Scientist: The target is an Oscillibacter protein containing a D-glutamate cyclase-like C-terminal domain, and the sequence may cover just one domain.

Target sequence: MNFHTQLRALLSRDATGRGLAQAAPGPDFDALTDTLLAAKRAVILTGFPVDCGGCFCGETDGPGGAANLAHALLAMGCAVTLLTDSVSLPQVRAAADCLASGAEVICLPEEGTEAFAEPLLAQLRPTHFVTIERPGKGADGHFHNMRGGVIDSMVTDTDFLLPLARRLGTVTIAVGDGGNELGMGALRTVIEAHVPHGVKLAAVETADFTLVSGVSNWWGWGVEALLSAATGRWLLPSPEEEFYLLSAVVEAGGVDGCTHEAALSVDTQSLSVHQHLLCRIGDALSEALLPGVSAV

Starting minibinder, 76 residues: MTQEEFLIIVRQANDDIAELYRNGESAEVLEERINKTFDLIEEYEEENGPVEDEDLAFAIAMHREMGELILKQINQ

The predicted pose of the binder on its target:
């Protein structure tokens, strides 16, 4: 089984029972790898707030994936800016400090968001815009959780960033696991057919590349693995580094997005489950890098 | 004890140890929990022979690696 086939199978594992990662078509891995190798200036948007007993918290899915994406792109010589909201800022900054200290972290204001962000993006002139585990509006114009409930009151509206990036000629990449994430619009039919409440929650904005995994964070390792195979460099973190990263996110106030508990878990899955997947990705990459073994 | 039952036990032990360490528990508490699980692994292997299941083998290997790392860190 070639490396791309193995990686797709690992990333699409249905750890949470949502079903989308197994039902969705994967991206063109060659085209994705080619555009990522060409990235010069990337903006990565993340942060998904949840209700934690009357206050809003950032979840553990998103920050780690964003930091791994940033780590991979920084290693390629790409300049990286991480964007998030005030709710998720502590988690994103903690994750960046662990794995992507070369990336600038910018908090979007809750008010005047568009007036702040438009000149910022014009100044940054990104070649790539990545959104990962960020709420996206459904057809009704609202943000939704996976139960179909409206969550507008806790979400800084960042939907406009995707068409803005497109107008600037930026390559757009969206990463998600449930279908309610910004940029999942190309998968609307699949989301409506396979995800409970999919008609309501399916985000409408589209991206040039749509990346679905069982847990959104996993595509951070996916990109590291793709770029590692393409360059002959090892970019994946160790399972110990994943422990420190998730610990830092939880210490910064991150919670499991499904249980809302401050525990070493992402989307109900404990740290050891995520470490196991990471190690399986590493095994596949090791095979792809062996001398005399064809990647195809 | 079945392989599936023991996998749950080792996975839970790995998660418990990570949480104890993150919460700043004493070296004594961590050593006791880590060594308890090593004892359970030894008993399982004596009763059932070498582990062939990939998931259980990984969980055991992770216990050794993370346990060793944590013990080294708390003894600095």
């Amino acid at each position: 089984m070639n490396f791309h086939t193995q990686l797709r199978a690992l990333l699409s594992r249905d750890a949470t029972g949502r079903g989308l990662a197994q039902a969705a078509p994967g991206p063109d891995f060659d085209a994705l790898t080619d555009t990522l190798l060409a990235a010069k200036r990337a903006v990565i948007l993340t942060g998904f707030p949840v209700d934690c007993g009357g206050c809003f918290c950032g979840e553990t899915d998103g920050p780690g994936g964003a930091a791994n994406l940033a780590h991979a792109l920084l290693a390629m010589g790409c300049a990286v800016t991480l964007l998030t909201d005030s709710v998720s800022l502590p988690q994103v900054r903690a994750a960046a400090d662990c794995l992507a200290s070369g990336a600038e972290v910018i908090c979007l204001p809750e008010e005047g968001t568009e007036a702040f962000a438009e000149p910022l993006l014009a100044q940054l002139r990104p070649t790539h815009f990545v959104t990962i585990e960020r709420p996206g509006k459904g057809a009704d114009g609202h943000f939704h959780n996976m139960r179909g409930g409206v969550i507008d009151s806790m979400v800084t509206d960042t939907d406009f960033l995707l068409p803005l990036a497109r107008r600037l000629g930026t390559v757009t990449i969206a990463v998600g696991d449930g279908g309610n994430e910004l940029g999942m619009g190309a998968l609307r039919t699949v989301i409506e057919a396979h995800v409970p409440h999919g008609v309501k929650l399916a985000a409408v904005e589209t991206a040039d590349f749509t990346l679905v995994s069982g847990v959104s964070n996993w595509w951070g390792w996916g990109v590291e693995a793709l770029l590692s195979a393409a360059t002959g460099r090892w970019l994946l973190p160790s399972p110990e580094e994943e422990f420190y990263l998730l610990s830092a996110v939880v210490e910064a106030g991150g919670v499991d997005g499904c249980t809302h508990e401050a525990a070493l878990s992402v989307d109900t899955q404990s740290l050891s489950v995520h470490q196991h997947l990471l190690c399986r990705i590493g095994d596949a990459l090791s095979e792809a890098l062996l001398p005399g073994v064809s990647a195809v | 004890m079945t392989q599936e039952e023991f996998l749950i036990i080792v996975r839970q032990a790995n998660d418990d140890i990570a949480e104890l360490y993150r919460n700043g528990e004493s070296a004594e508490v961590l050593e006791e929990r880590i060594n308890k699980t090593f004892d359970l692994i030894e008993e399982y292997e004596e009763e059932n022979g070498p582990v062939e299941d990939e998931d259980l083998a990984f969980a055991i290997a992770m216990h050794r690696e993370m346990g060793e790392l944590i013990l080294k860190q708390i003894n600095q």

Where is the binding site?

Colleague: It is a mostly helical surface near the target's C-terminus, running from Glu240, Phe243 and Tyr244 across to Ser272, His276 and Arg280, with Leu264 and Ser270 in a loop. The binder faces it with helices 1 and 3. Every structure and binding change here is a computational prediction, not an observation.

Scientist: The first round is R11F in helix 1, where binder Arg11 only grazes target Ser272 and His276. Good idea or bad idea for binding?

Colleague: Good idea: predicted affinity rises sharply, and this becomes the working design. Phe11 rests against both residues, and its backbone hydrogen-bonds to Ser272. A flat ring probably covers this patch better than a flexible, charged chain.

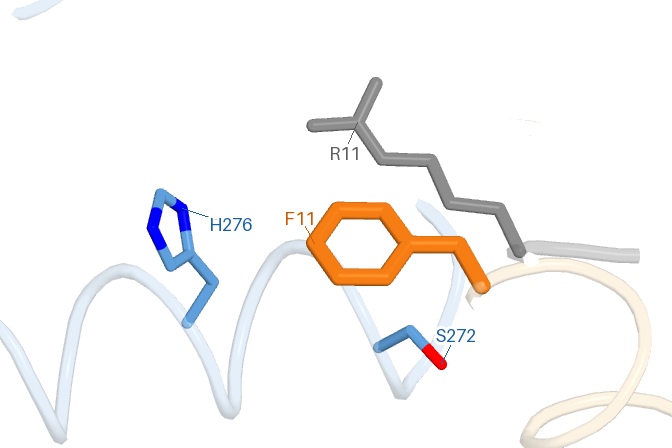
R11F, with the old side chain in gray, the new one in orange, and target Ser272 and His276 in blue. Only one of the repeated predictions is pictured each time, with dashes for its possible hydrogen bonds; the discussion ignores those that don't recur across predictions.

Scientist: Binder Gln3, in helix 1, has no lasting target contact. Can Q3E be regarded as beneficial?

Colleague: No, it is predicted to be inconsequential, and it isn't kept. Glu3 finds no partner either, which likely explains the indifference.

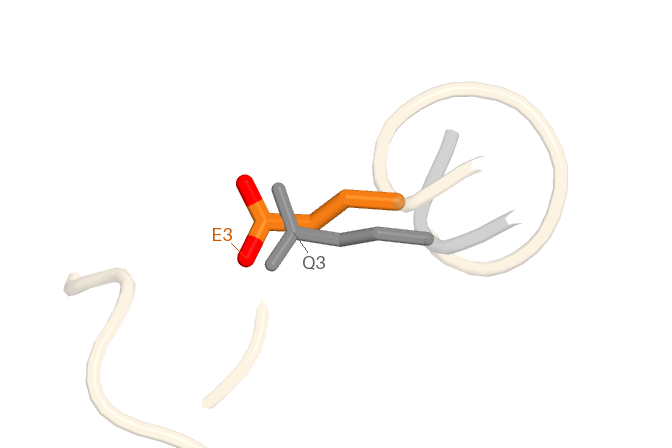
Q3E, with no target residue near enough to draw.

Scientist: Binder Asp15 in helix 1 hydrogen-bonds to target Ser270 and Ser272, while Phe58 in helix 3 lies against target Gln275, His276 and Cys279. Is binding impaired by D15K/F58V?

Colleague: Yes, severely in the prediction, so both are dropped. No reliable bound arrangement emerges. Lysine cannot accept aspartate's hydrogen bonds, and valine covers less surface than phenylalanine, so either could be responsible.

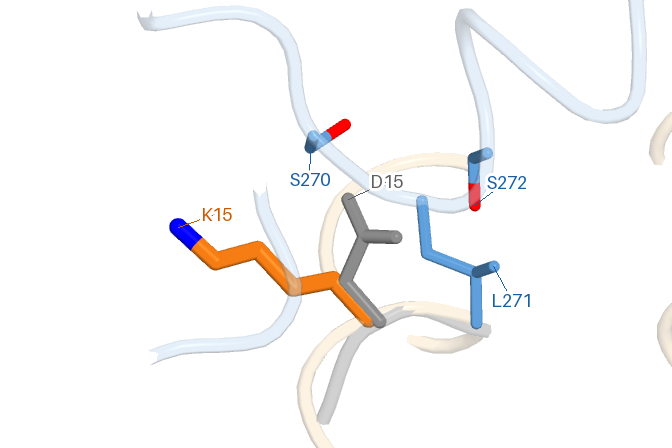
D15K overlaid on the earlier design's pose, beside target Ser270, Leu271 and Ser272.

Scientist: Binder Asn14, in helix 1, hydrogen-bonds to target Ser272 and Gln275. Is N14E a good idea or a bad one?

Colleague: A bad one; predicted binding drops steeply, and Asn14 stays. The variant's placement is uncertain, but glutamate's extra length, charge and inability to donate hydrogen bonds may all suit this spot poorly.

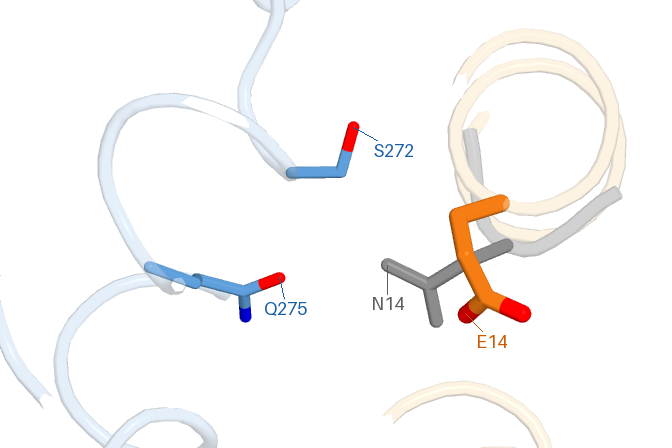
N14E beside target Ser272 and Gln275.

Scientist: In helix 3, binder Asp55 hydrogen-bonds to target His276 and forms a salt bridge with Arg280. Does D55Y benefit engagement?

Colleague: No, it is predicted to be highly detrimental and is discarded. Tyr55 leans on His276 but makes neither polar link, and binder Phe11 loses some of its hold. The bulky ring may shift the interface.

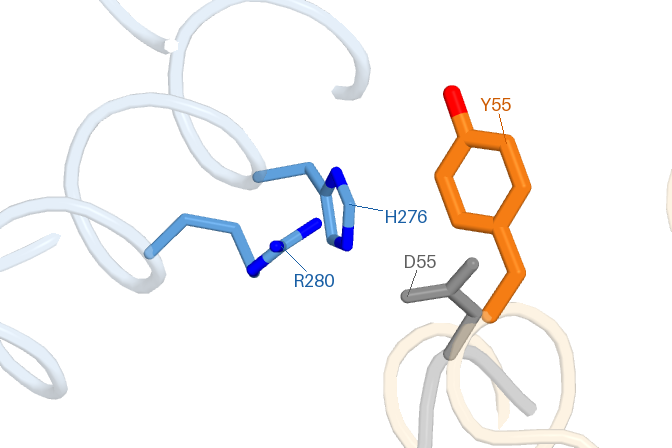
D55Y beside target His276 and Arg280.

Scientist: In helix 1, binder Ala18 touches target Phe243. Binder Arg22 pairs with target Glu251, contacts Val250 and Leu264, and hydrogen-bonds to the Ala262 backbone. Does A18Y/R22K impair binding?

Colleague: Yes, modelled binding is greatly impaired, so the working design stands. There is no dependable structure to inspect. Lysine keeps the charge but may not reproduce arginine's spread of hydrogen bonds, though this round cannot separate the two mutations.

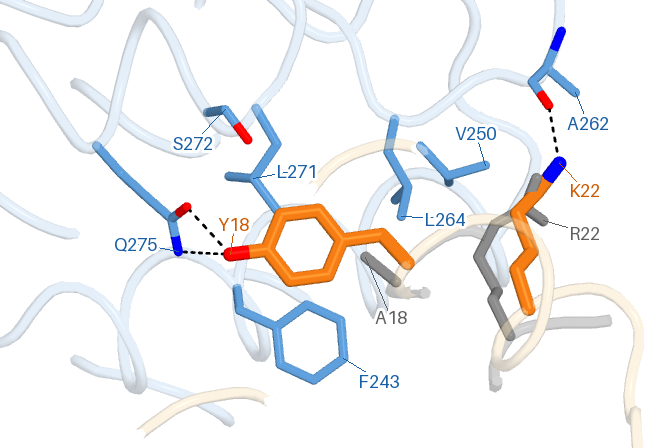
A18Y/R22K among target residues including Phe243, Val250, Ala262 and Leu264.

Scientist: In helix 3, binder His63 has no stable target contact, and Gln73 hydrogen-bonds to target Tyr244. H63Y/Q73K: good idea or bad?

Colleague: Good idea; computed affinity rises, and both join the working design. Yet Tyr63 has no stable partner, and Lys73 merely brushes Tyr244. Elsewhere, binder Phe11 gains target Val273, and the backbones of binder Asp15 and Asp55 gain hydrogen bonds. The mutated residues' own contacts don't explain the improvement.

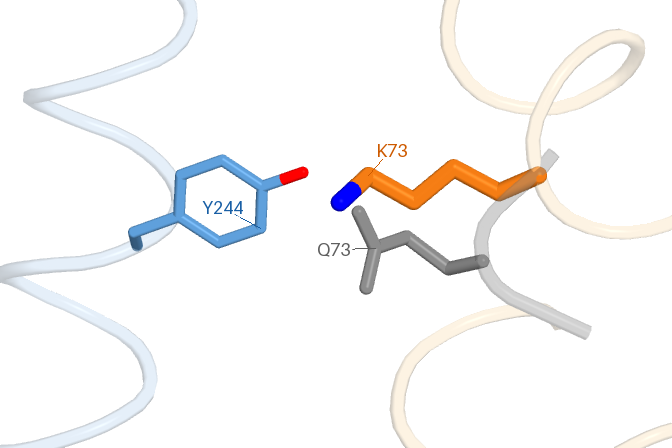
Q73K beside target Tyr244.

Scientist: Binder Asp55 now sits against target His276, bonds to it through its backbone and pairs with Arg280, while Lys73 skims target Tyr244. Can D55M/K73R be considered beneficial?

Colleague: No, it is detrimental in the prediction and isn't carried forward. Arg73 hydrogen-bonds to Tyr244, but Met55 keeps only its packing against His276. The polar losses at position 55 probably outweigh that gain.

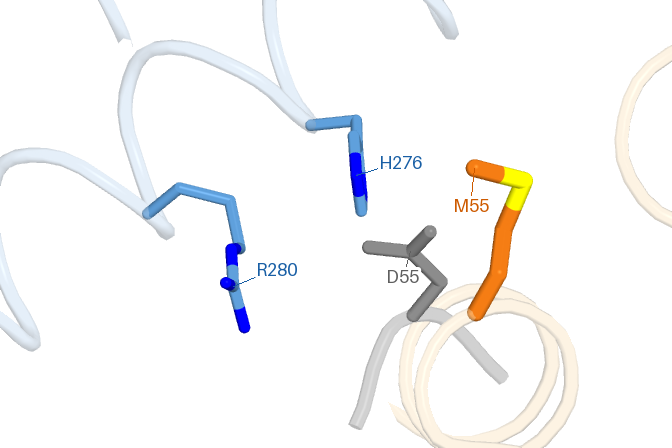
D55M beside target His276 and Arg280.

Scientist: Binder Phe11 covers target Ser272, Val273 and His276, and Asn14 bonds to target Ser272 and Gln275. Is binding impaired by F11Y/N14S?

Colleague: Yes, predicted binding is much weaker, and neither is kept. Tyr11 gains a hydrogen bond to His276 but loses Val273 and the backbone bond to Ser272. Ser14 hardly reaches Ser272. Serine seems too short to bridge asparagine's partners, although the tyrosine may share the blame.

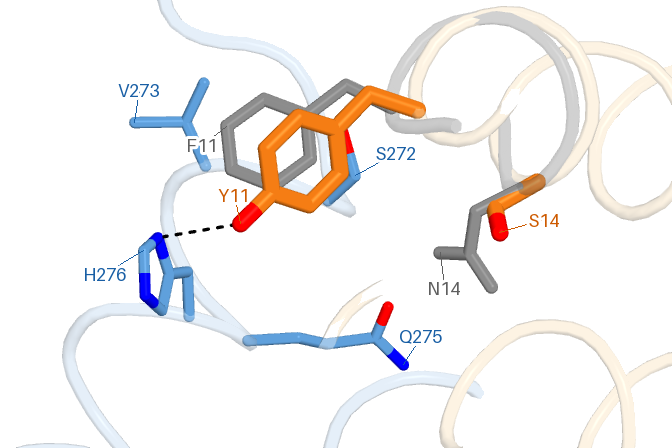
F11Y/N14S beside target Ser272, Val273, Gln275 and His276.

Scientist: N14S/A59Y changes that same bridging asparagine and binder Ala59 in helix 3, which just grazes target His276. Good idea or bad?

Colleague: Bad idea; expected affinity drops, so the working design is unchanged. Tyr59 settles against target Ser272 and His276, but binder Phe11 loses His276, and Ser14 again lacks both hydrogen bonds. The two rings may compete for one patch, adding to the polar loss.

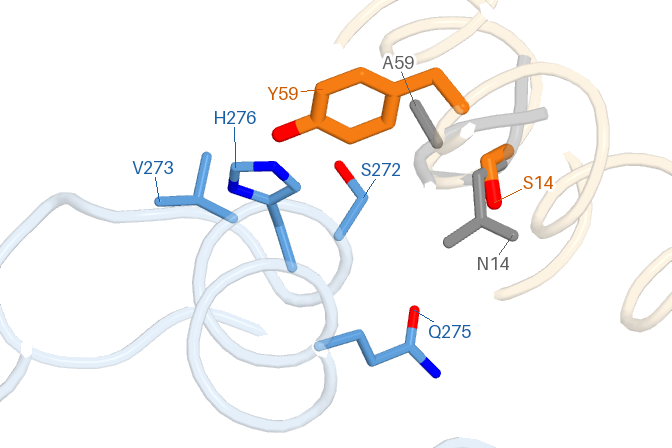
N14S/A59Y beside target Ser272, Val273, Gln275 and His276.

Scientist: Binder Asp55 holds target His276 and Arg280, while Glu65, also in helix 3, sits near the like charge of target Glu240. Is D55S/E65Q beneficial?

Colleague: No, predicted binding is about level, and the pair isn't adopted. Ser55 keeps the backbone bond to His276 without the salt bridge, and Gln65 scarcely meets Glu240. Serine may be an adequate substitute, or reduced repulsion may offset its cost.

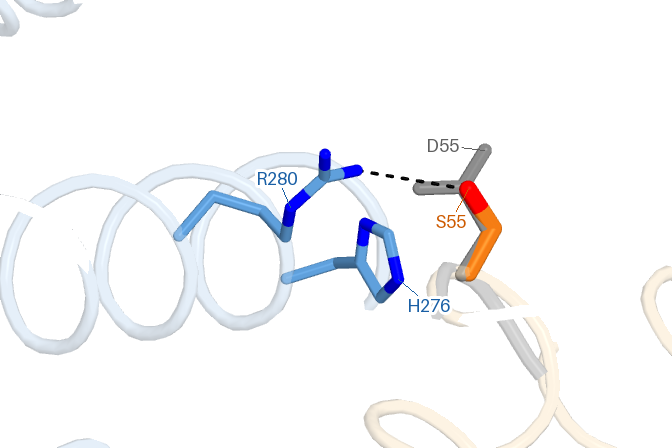
D55S beside target His276 and Arg280.

Scientist: Binder Ala18 still touches target Phe243, and Lys73 brushes target Tyr244. Does A18Y/K73R impair binding?

Colleague: Not at all; predicted binding is enhanced, and both enter the working design. Tyr18 spans target Phe243 and Leu271, while Arg73 forms a salt bridge with target Glu240 and a hydrogen bond to Tyr244. Either could supply the gain. Both appear in earlier losing pairs, which casts suspicion on their partners, R22K and D55M.

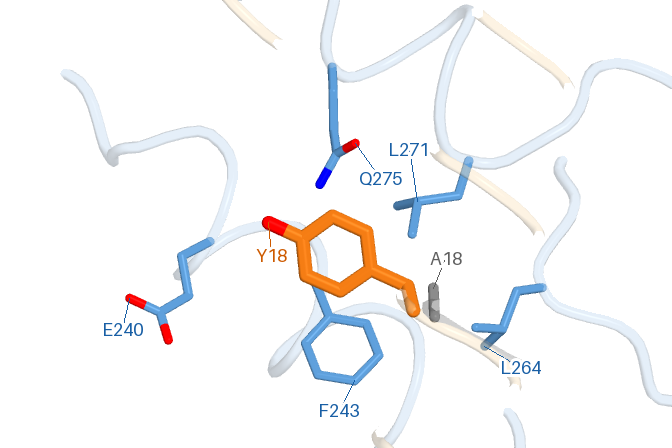
A18Y among target residues including Phe243, Leu264 and Leu271.

Scientist: Binder Asp15 hydrogen-bonds to target Ser270 and to both the side chain and backbone of Ser272. D15M: good idea or bad?

Colleague: Bad idea; computed binding plunges, so Asp15 remains. The variant has no convincing docked position. Methionine, like lysine, cannot replace that network, which suggests the site needs a compact hydrogen-bond acceptor.

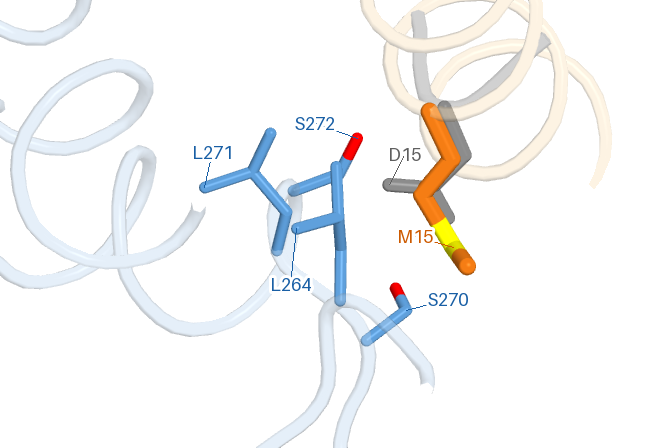
D15M overlaid on the earlier design's pose, beside target Leu264, Ser270, Leu271 and Ser272.

Scientist: Binder Asp55 now pairs with target Arg13 as well as Arg280, and Phe58 lies against target Arg280 and Asp283. Can D55G/F58V be called beneficial?

Colleague: No, it is predicted to be very detrimental and is set aside. The complex can't be modelled with confidence. Lost salt bridges, reduced packing and glycine's tendency to loosen helices could each contribute.

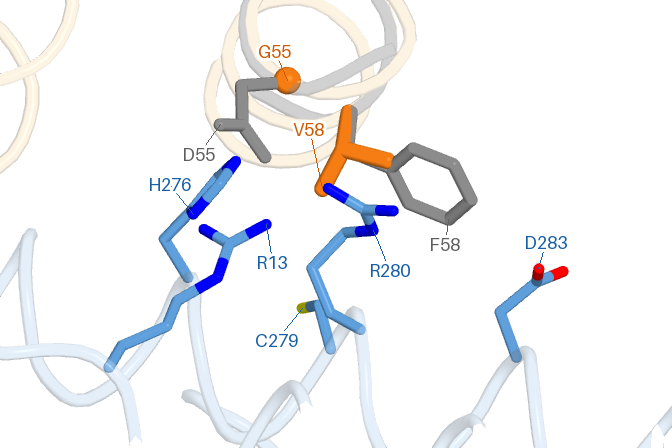
D55G/F58V overlaid on the earlier design's pose, beside target Arg13, His276, Cys279, Arg280 and Asp283.

Scientist: F11A/D55P replaces the binder's ring on target Ser272, Val273 and His276, plus the aspartate paired with those arginines. Is binding impaired?

Colleague: Yes, heavily, according to the prediction, and both are rejected. No trustworthy pose results. Alanine presumably leaves the patch uncovered, while proline removes the charge and may distort helix 3.

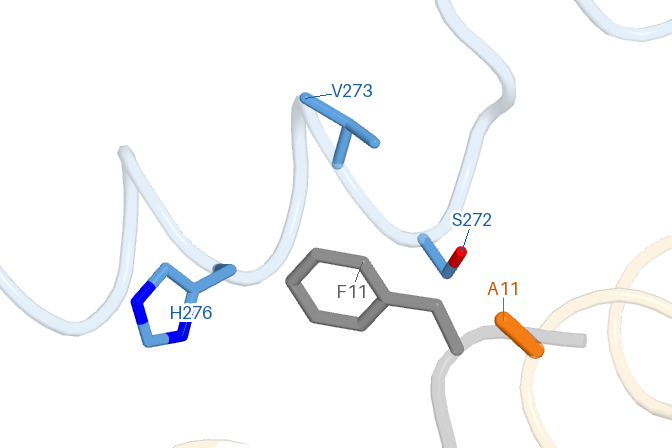
F11A beside target Ser272, Val273 and His276.

Scientist: Binder Asn14 bridges target Ser272 and Gln275, and Asp55 engages target Arg13, His276 and Arg280. Is N14S/D55N a good idea or a bad one?

Colleague: A bad one; modelled affinity falls a long way, and neither is retained. The bound geometry is unresolved. Shortening residue 14 and neutralizing residue 55 may weaken both helices' attachments at once.

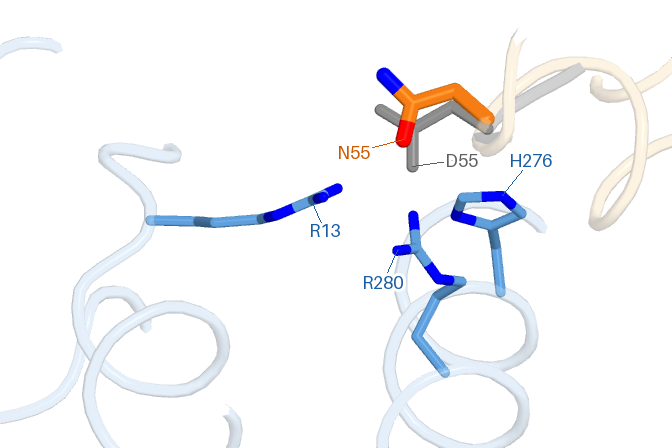
D55N overlaid on the earlier design's pose, beside target Arg13, His276 and Arg280.

Scientist: Which design comes out best overall?

Colleague: The one carrying R11F/A18Y/H63Y/Q73R relative to the start. It is predicted to bind far better, with a confidently modelled interface.

Final sequence: MTQEEFLIIVFQANDDIYELYRNGESAEVLEERINKTFDLIEEYEEENGPVEDEDLAFAIAMYREMGELILKRINQ

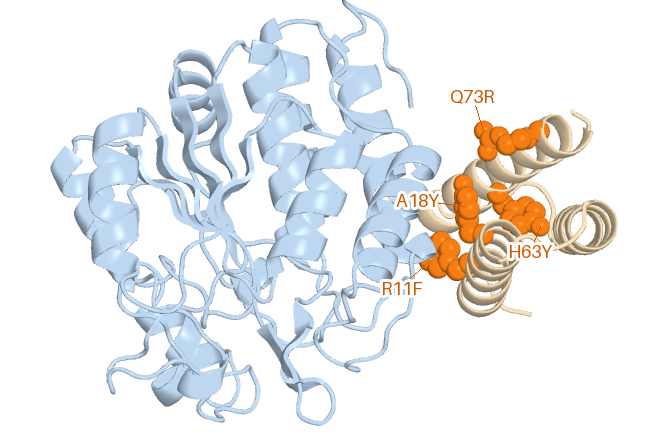
The final complex, with the target pale blue, the binder pale orange and side chains that differ from the start as orange spheres.

Scientist: So what does this target want from a binder?

Colleague: On helix 1, the predictions favor phenylalanine at 11 over target Ser272, Val273 and His276, the one gain traced to a single mutation. Beside it they favor precise polar partners: Asn14 for target Ser272 and Gln275, and Asp15 for target Ser270 and Ser272. Tyr18 against target Phe243 and Leu271, and Arg22 opposite target Glu251, also look useful, though that evidence comes from paired mutations.

On helix 3, they favor a small polar residue at 55, with aspartate reaching target Arg13 and Arg280, probably a large ring at 58, and arginine at 73 for target Glu240 and Tyr244. They argue against methionine or lysine at 15, glutamate and probably serine at 14, and bulky or helix-disrupting residues at 55.